Mutations in a minibinder against Eubacterium adenosyl cobinamide kinase/adenosyl cobinamide phosphate guanylyltransferase

Target sequence: MLKLFIGGNSQGHNDLAIKAYNGIIADGKEDSIESIENADVIVNYHEFVRKIMENGKDPLEFSQNINAKAVACDEVGCGVVPMDKKQILYREAVGRSCCILAERAERVTRVICGIGVIIK

Starting binder sequence: SEEARAEVEALVQRGLDFIARNIEKGVIPEAEREERLRQLRGALEAALAVARQRGDEEVAEALDDFLRSN

Backbone model:
């Protein structure tokens, strides 16, 4: 029973995920992979993807197997400047990971300016 | 309907308050105010699409009216 919250930078989706389930919260940016795997709520999931890739592991596999009840993930976008190959792979990994989560989720909410719009 | 219009106005005000509060706190730069207002309009457009998909004609009409007037 997964609820996924997606949004651009600073749209309030992390806060909404935290409010969606009362449990252990992990931050994809600050916490260890093990702590994140054991959490009920994961914020900054895009940073968890980065952390997994930096460890030489497959973020898609982790996205298939996490047991969190609420997840918040940034919509990682491309700027107008060229990106190197590592950044392109990261962006693709985040996108594909979010697709896996969205397929698993009972609900997907896009958050814009603190407003949640349920898209699934 | 009057209830649907009130719901739309409340939604808009919540988005405006979010932008203002986060600019005040320094989370969002003042220079991004106009971009964030444009994003709020996009959120209302997304809400309209969802309302139409679900068959909520009153909310869809209220959102459509608001977007056309603003």
């Amino acid at each position: 029973m997964l609820k996924l919250f997606i949004g651009g930078n600073s749209q309030g989706h992390n806060d909404l995920a935290i409010k969606a389930y009362n449990g252990i919260i992990a931050d994809g940016k600050e916490d260890s992979i093990e702590s994140i795997e054991n959490a009920d709520v994961i914020v900054n999931y895009h940073e968890f993807v980065r952390k997994i890739m930096e460890n030489g592991k497959d973020p898609l596999e982790f996205s298939q197997n996490i047991n969190a009840k609420a997840v918040a993930c940034d919509e990682v976008g491309c700027g107008v400047v060229p990106m190197d190959k590592k950044q392109i792979l990261y962006r693709e990994a985040v996108g594909r990971s979010c697709c896996i989560l969205a397929e698993r989720a009972e609900r997907v909410t896009r958050v814009i300016c603190g407003i949640g719009v349920i898209i699934k | 309907s009057e209830e649907a219009r009130a719901e739309v106005e409340a939604l808009v005000q919540r988005g405006l308050d979010f932008i203002a509060r986060n600019i005040e706190k320094g989370v969002i730069p003042e220079a991004e105010r106009e971009e964030r207002l444009r994003q709020l309009r996009g959120a209302l457009e997304a809400a309209l699409a969802v309302a139409r998909q679900r068959g909520d004609e009153e909310v869809a009409e209220a959102l459509d009216d608001f977007l056309r007037s603003n």

Nothing here is measured: the structures and the effects on binding all come from a structure prediction model.

1. Mutant: R36->V; predicted classification: affinity-reducing. In helix 2 of the binder, R36 hydrogen bonds to the backbone of target loop residues N9 and S10. Valine is short and has no side-chain donor, so it cannot make those bonds, which may be why the mutant is not placed on the target with confidence. The starting design remains the template, the best design so far, from which each mutant is made and against which it is judged.

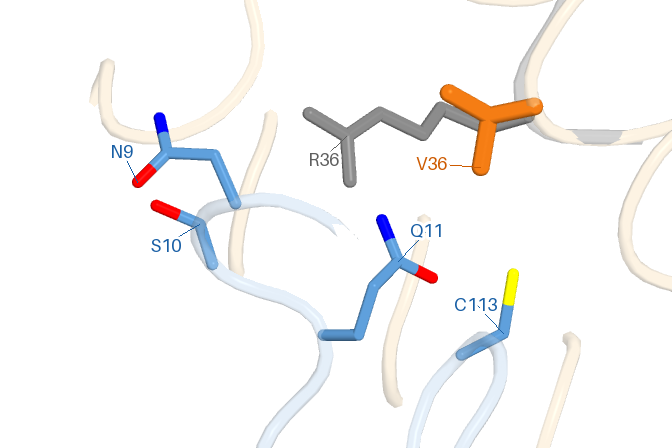
R36->V, with the old side chain in gray, the new one in orange, and target N9, S10, Q11 and C113 in blue. These views use one predicted model apiece and draw its polar contacts as dashes; the text goes by what most predictions agree on, which may be fewer bonds.

2. Here's what R36->S/A43->S does to this binder: it sharply lowers predicted affinity. Serine is probably too short to reach the target backbone as R36 does, and the second mutation puts a hydroxyl where binder A43 rests against the nonpolar target I112. The mutant has no reliable docked structure, and the loss cannot be divided between the two mutations.

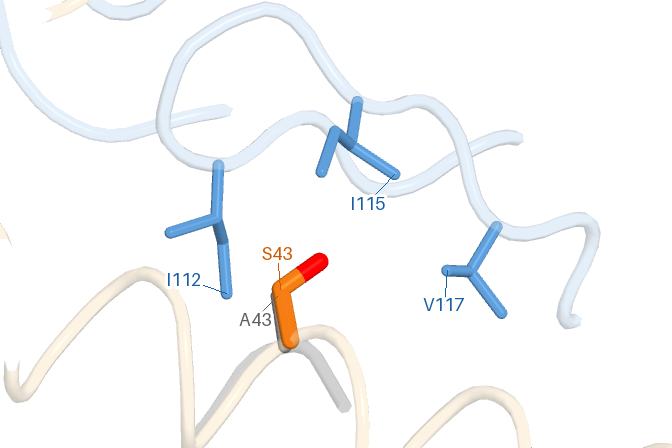
A43->S with target I112, I115 and V117.

3. I28->H is predicted to weaken binding greatly. I28 sits in a binder loop and only grazes target S10, yet with histidine there the binder's placement becomes uncertain. So faint a contact does not explain so large a loss. One possibility is that the hydrophobic isoleucine helps hold the binder's own loop in shape.

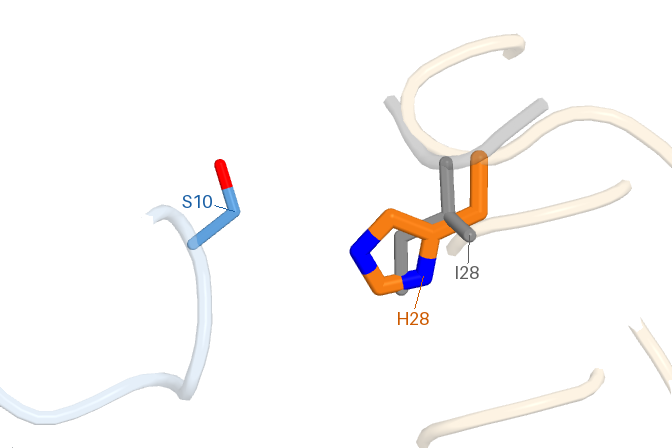
I28->H with target S10.

4. For F18->V, computed binding to the target is much lower. The ring of F18, on binder helix 1, lies against two target loop segments at once, Q11 and G12 on one and C113 and G114 on the other. Glycines leave the backbone accessible to a broad, flat side chain. Valine probably cannot span that surface, and no dependable bound arrangement emerges for the mutant.

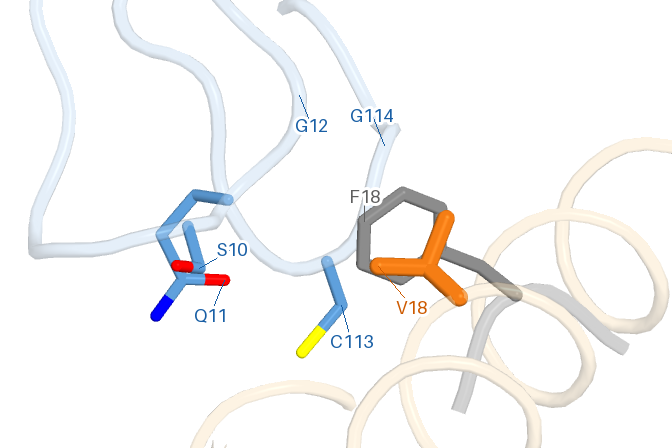
F18->V with target S10, Q11, G12, C113 and G114.

5. Mutant: I28->K; predicted classification: affinity-reducing. A flexible, charged side chain replaces the binder isoleucine that brushes target S10, and the docking is again uncertain. The loss is smaller than with histidine, but both results suggest that this loop position prefers a hydrophobic residue.

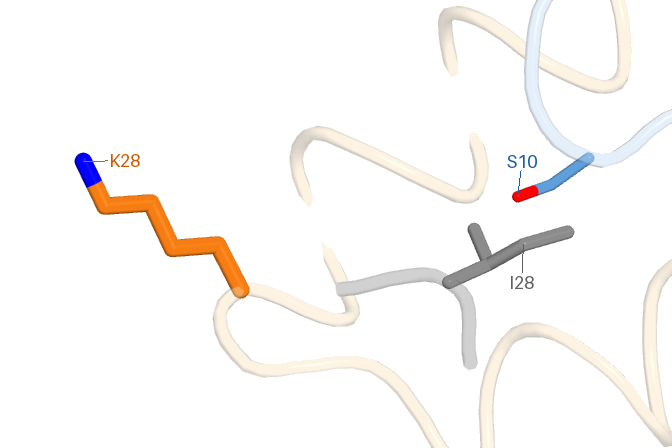
I28->K, laid onto the earlier design's pose, with target S10.

6. Here's what A46->M does to this binder: it raises predicted affinity. A46, on binder helix 2, hardly reaches target V117, whereas methionine packs against both V117 and R110 on the target's strands. Its long, flexible, nonpolar side chain probably fills space that alanine leaves open. Elsewhere, binder L40 gains packing with target I115, and binder R54 gains a hydrogen bond to the backbone of target I118, so some of the benefit may be indirect. This mutant becomes the template.

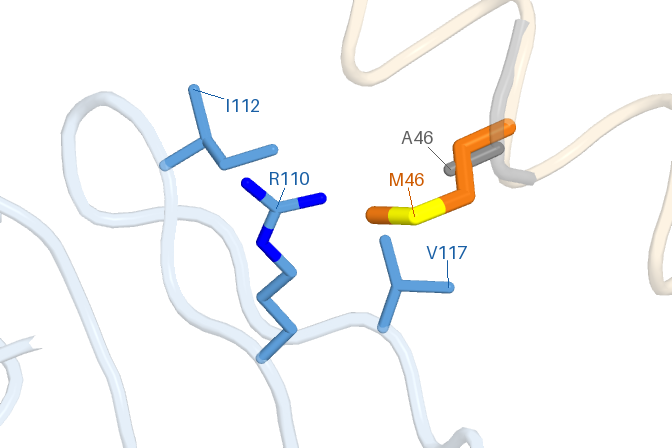
A46->M with target R110, I112 and V117.

7. I19->F/A47->V is expected to weaken binding severely. In the template, I19 on helix 1 packs against target C113, and A47 on helix 2 just skims target V117. Both mutations add bulk, which could crowd the interface or the binder's own core, and valine also suits a helix less well than alanine. With no trustworthy model of the complex and neither mutation made alone, the cause stays open.

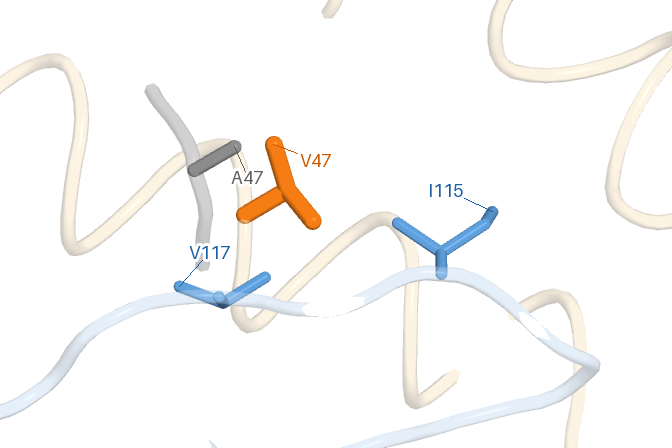
A47->V with target I115 and V117.

8. For Q39->L, modelled binding to the target is lower. Q39, on binder helix 2, hydrogen bonds to target Q11. Leucine has no amide to keep that bond and makes only glancing contact with target I112 and C113. The mutant appears to give up a specific polar interaction for too little hydrophobic packing in return.

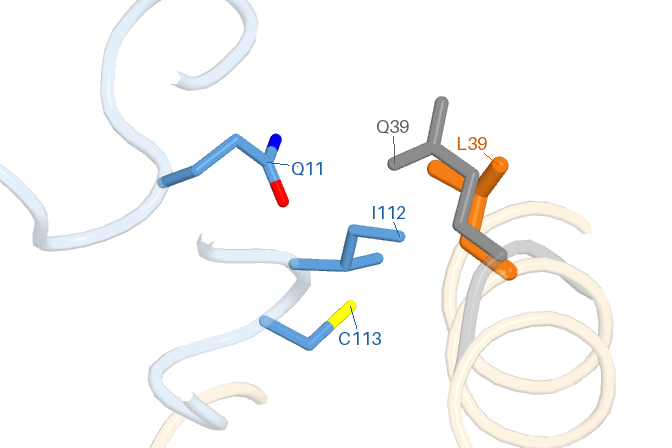
Q39->L with target Q11, I112 and C113.

9. Mutant: M46->V; predicted classification: affinity-reducing. Valine at this helix 2 position still packs against target V117 but loses the contact that methionine makes with target R110. In this template, the extra reach of methionine seems to be useful, and M46 stays.

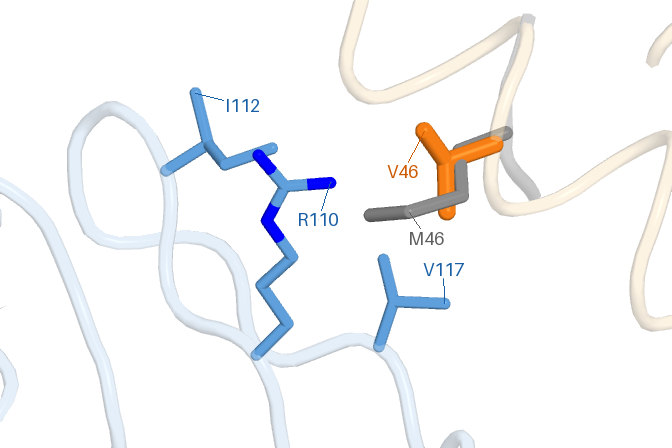
M46->V with target R110, I112 and V117.

10. Here's what F18->L does to this binder: it lowers computed affinity. Leucine keeps the packing with target Q11, G12 and C113 but no longer covers G114. The wider interface also shifts. Binder N22 gains a hydrogen bond to the backbone of target S10, and binder A43 and L44 settle against target I115, while binder I19 leaves target C113 and binder R54 loses its bond to target I118. The new contacts apparently do not make up for the lost ones, though leucine costs less than valine does here, as its larger size would suggest.

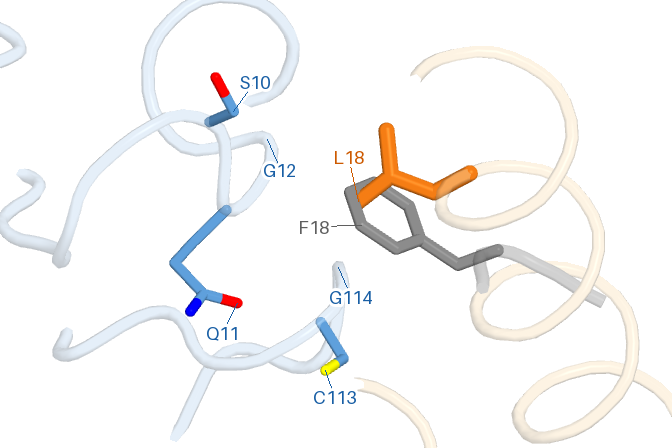
F18->L with target S10, Q11, G12, C113 and G114.

11. V50->Q is predicted to improve binding. V50, on binder helix 2, has only marginal contact with target V117 and I118. Glutamine is longer, and its amide hydrogen bonds to the backbone of target I118, showing that a hydrophobic stretch of strand can still offer a polar partner. Binder R54 loses its own bond to that backbone, and binder L40 comes away from target I115. The net gain suggests that position 50 is the better place from which to reach the strand. The template now carries M46 and Q50.

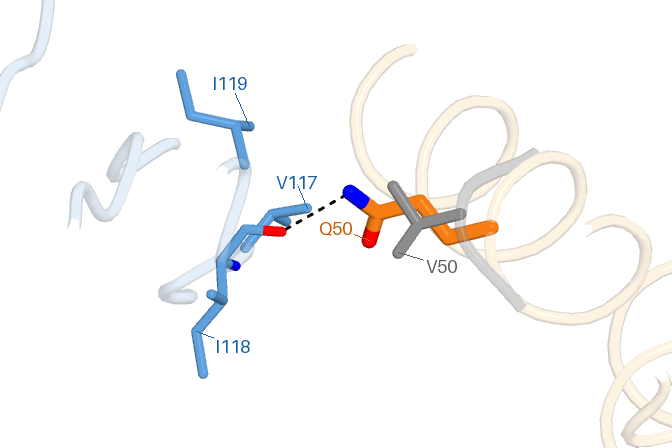
V50->Q with target V117, I118 and I119.

12. For I19->L/A47->L, predicted binding to the target is much higher. Binder A47 has no stable target contact in this template, while L47 packs against target V117, a good match of nonpolar side chains. On helix 1, L19 gives up the contact that I19 makes with target C113, and in the binder loop I28 now packs against target S10. The L47 contact is a plausible source of the gain, but L19 could help through the binder's internal packing, and the two are not tested separately. Both join the template.

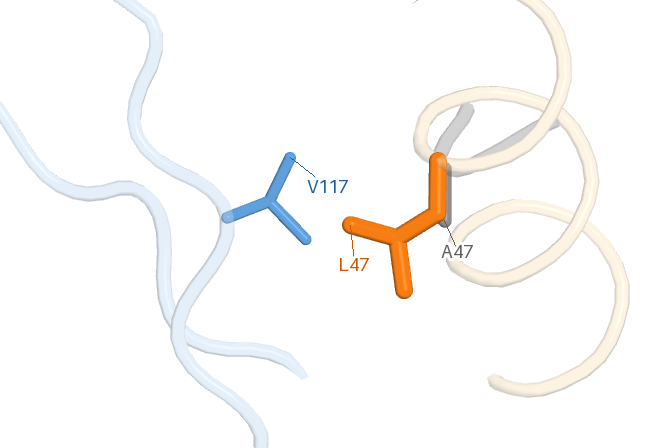
A47->L with target V117.

13. Mutant: L11->V/F18->V; predicted classification: strongly affinity-reducing. Both mutations shorten side chains on binder helix 1, where L11 meets target I115 and F18 covers target Q11, G12, C113 and G114. The mutant cannot be docked with confidence. F18->V alone causes a large predicted loss in mutant 4, so it may be enough to explain this one, and the pair says little about position 11.

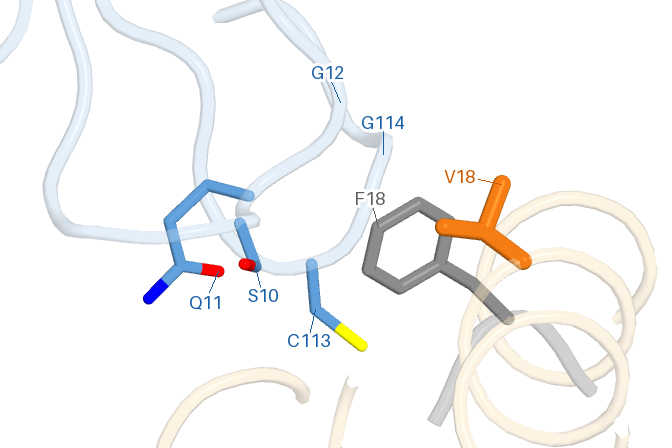
F18->V with target S10, Q11, G12, C113 and G114.

14. Here's what F18->A/R36->K does to this binder: it greatly lowers expected affinity. Of the surface that F18 covers, alanine retains only a trace of contact with target C113. Lysine lies against target Q11 instead of bonding to the backbone of target N9 and S10. Binder N22 gains a bond to the backbone of target S10, but binder I28, Q39 and L40 lose their respective contacts with target S10, Q11 and C113. Together the mutations seem to undo much of the hold on the target's loops.

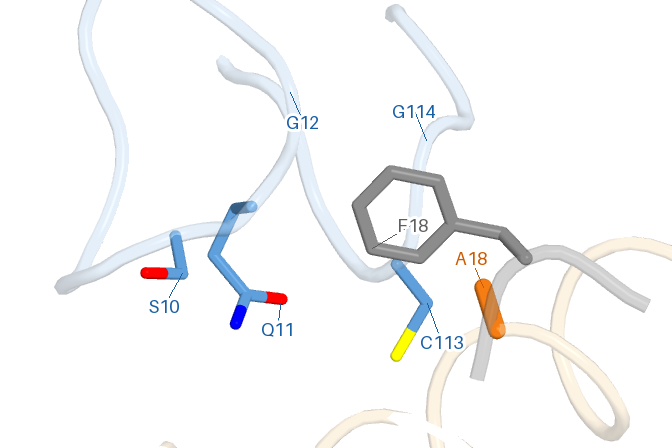
F18->A with target S10, Q11, G12, C113 and G114.

15. L11->V has essentially no effect on predicted binding. Valine on binder helix 1 packs against target I115 as leucine does, so the smaller aliphatic side chain appears sufficient. This points to F18->V as the main cause of the loss in mutant 13. With nothing gained, the template keeps L11.

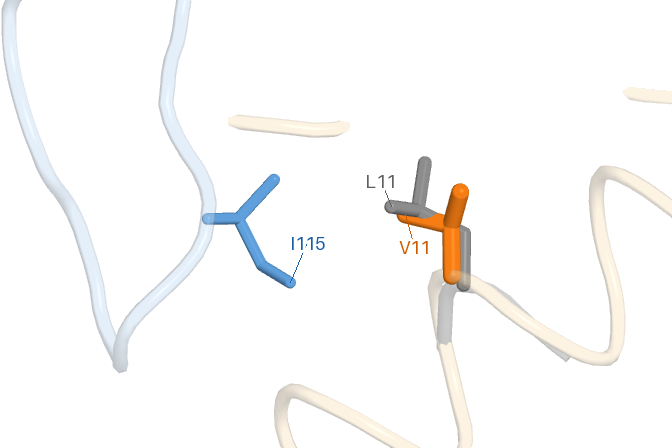
L11->V with target I115.

16. For R36->K, computed binding to the target is lower. Lysine keeps the positive charge but trades the hydrogen bonds to the backbone of target N9 and S10 for packing against target Q11. Binder I28, Q39 and L40 lose the same contacts as in mutant 14, while binder L19 gains packing with target C113 and the backbone of binder V27 bonds to target N9. Charge alone thus seems insufficient, and the reach and multiple donors of arginine's guanidinium group are probably what suit this loop. The milder loss than in mutant 14 implies that F18->A adds a cost of its own there.

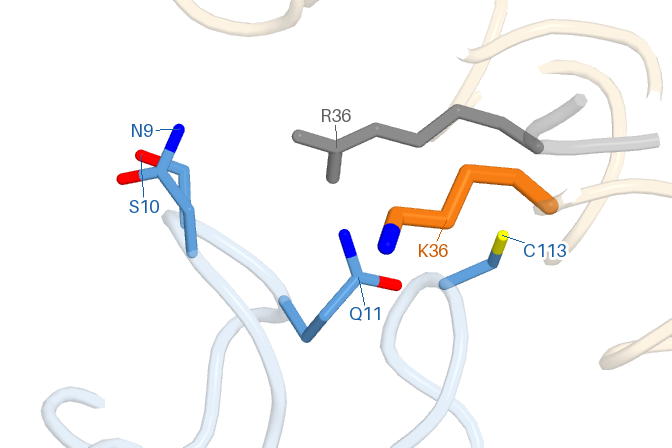
R36->K with target N9, S10, Q11 and C113.

17. Mutant: R14->K; predicted classification: affinity-neutral. R14, on binder helix 1, only grazes target C113, and lysine is similarly loose against target C113 and G114. Unlike R36, this arginine makes no hydrogen bond to the target, which probably explains why the same exchange is tolerated here. The template keeps R14.

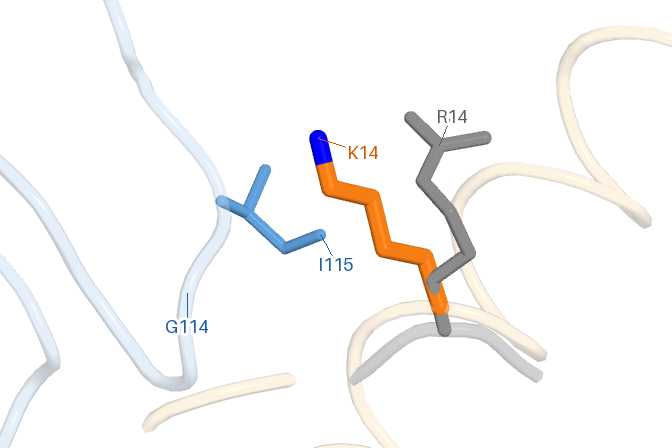
R14->K with target G114 and I115.

18. Here's what M46->V does to the current template: it leaves predicted affinity about the same. Binder M46 now packs against target V117 only, and valine preserves that contact. In mutant 9 the same mutation also removes a contact with target R110, which may account for the different outcome. Binder L47 and Q50, added since, may also share the work of holding the strand. The template keeps M46.

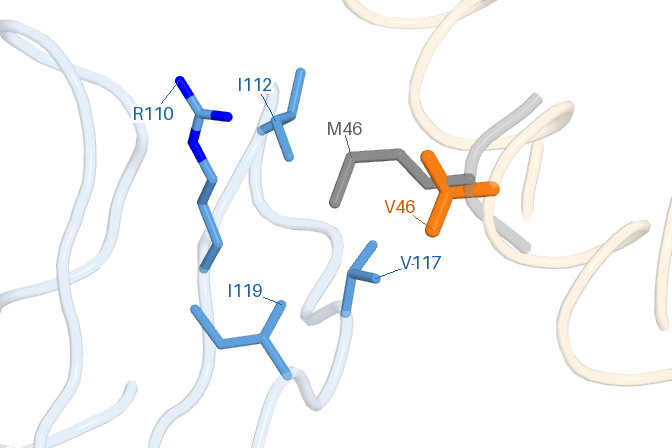
M46->V with target R110, I112, V117 and I119.

The best design overall is mutant 12, which carries I19->L/A46->M/A47->L/V50->Q relative to the start. It is predicted to bind far better than the starting design, and its interface is modelled with confidence.

Final binder sequence: SEEARAEVEALVQRGLDFLARNIEKGVIPEAEREERLRQLRGALEMLLAQARQRGDEEVAEALDDFLRSN

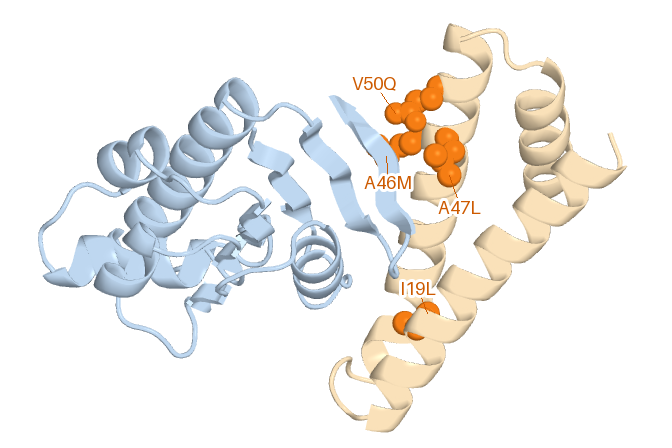
The whole final complex, with the target in pale blue, the binder in pale orange and the side chains that differ from the start as orange spheres.

The predictions favor a binder that holds both the target's loops and the neighboring strands. At the loops, they favor a broad aromatic ring at binder position 18 to cover target Q11, G12, C113 and G114, arginine at 36 to bond to the backbone of target N9 and S10, and glutamine at 39 to bond to target Q11. Binder I28 and L40 add packing against target S10 and C113, respectively.

Along the strands, the predictions favor nonpolar packing together with a hydrogen bond to the backbone. Leucine or valine at binder position 11 meets target I115, binder A43 sits against target I112, and binder M46 and L47 cover target V117, with L47 supported only in combination with L19. Glutamine at binder position 50 supplies the bond to target I118. Valine can stand in at 46 in the final design, though not in the earlier template where methionine also reaches target R110.

The mutations the predictions disfavor in the binder are smaller side chains at 18, replacement of R36 even by lysine, leucine at 39, histidine or lysine at 28, and the pair I19->F/A47->V. The predicted gains all involve longer side chains at helix 2 positions that have little or no contact with the strand around target V117 and I118, with binder F18, R36 and Q39 left in place.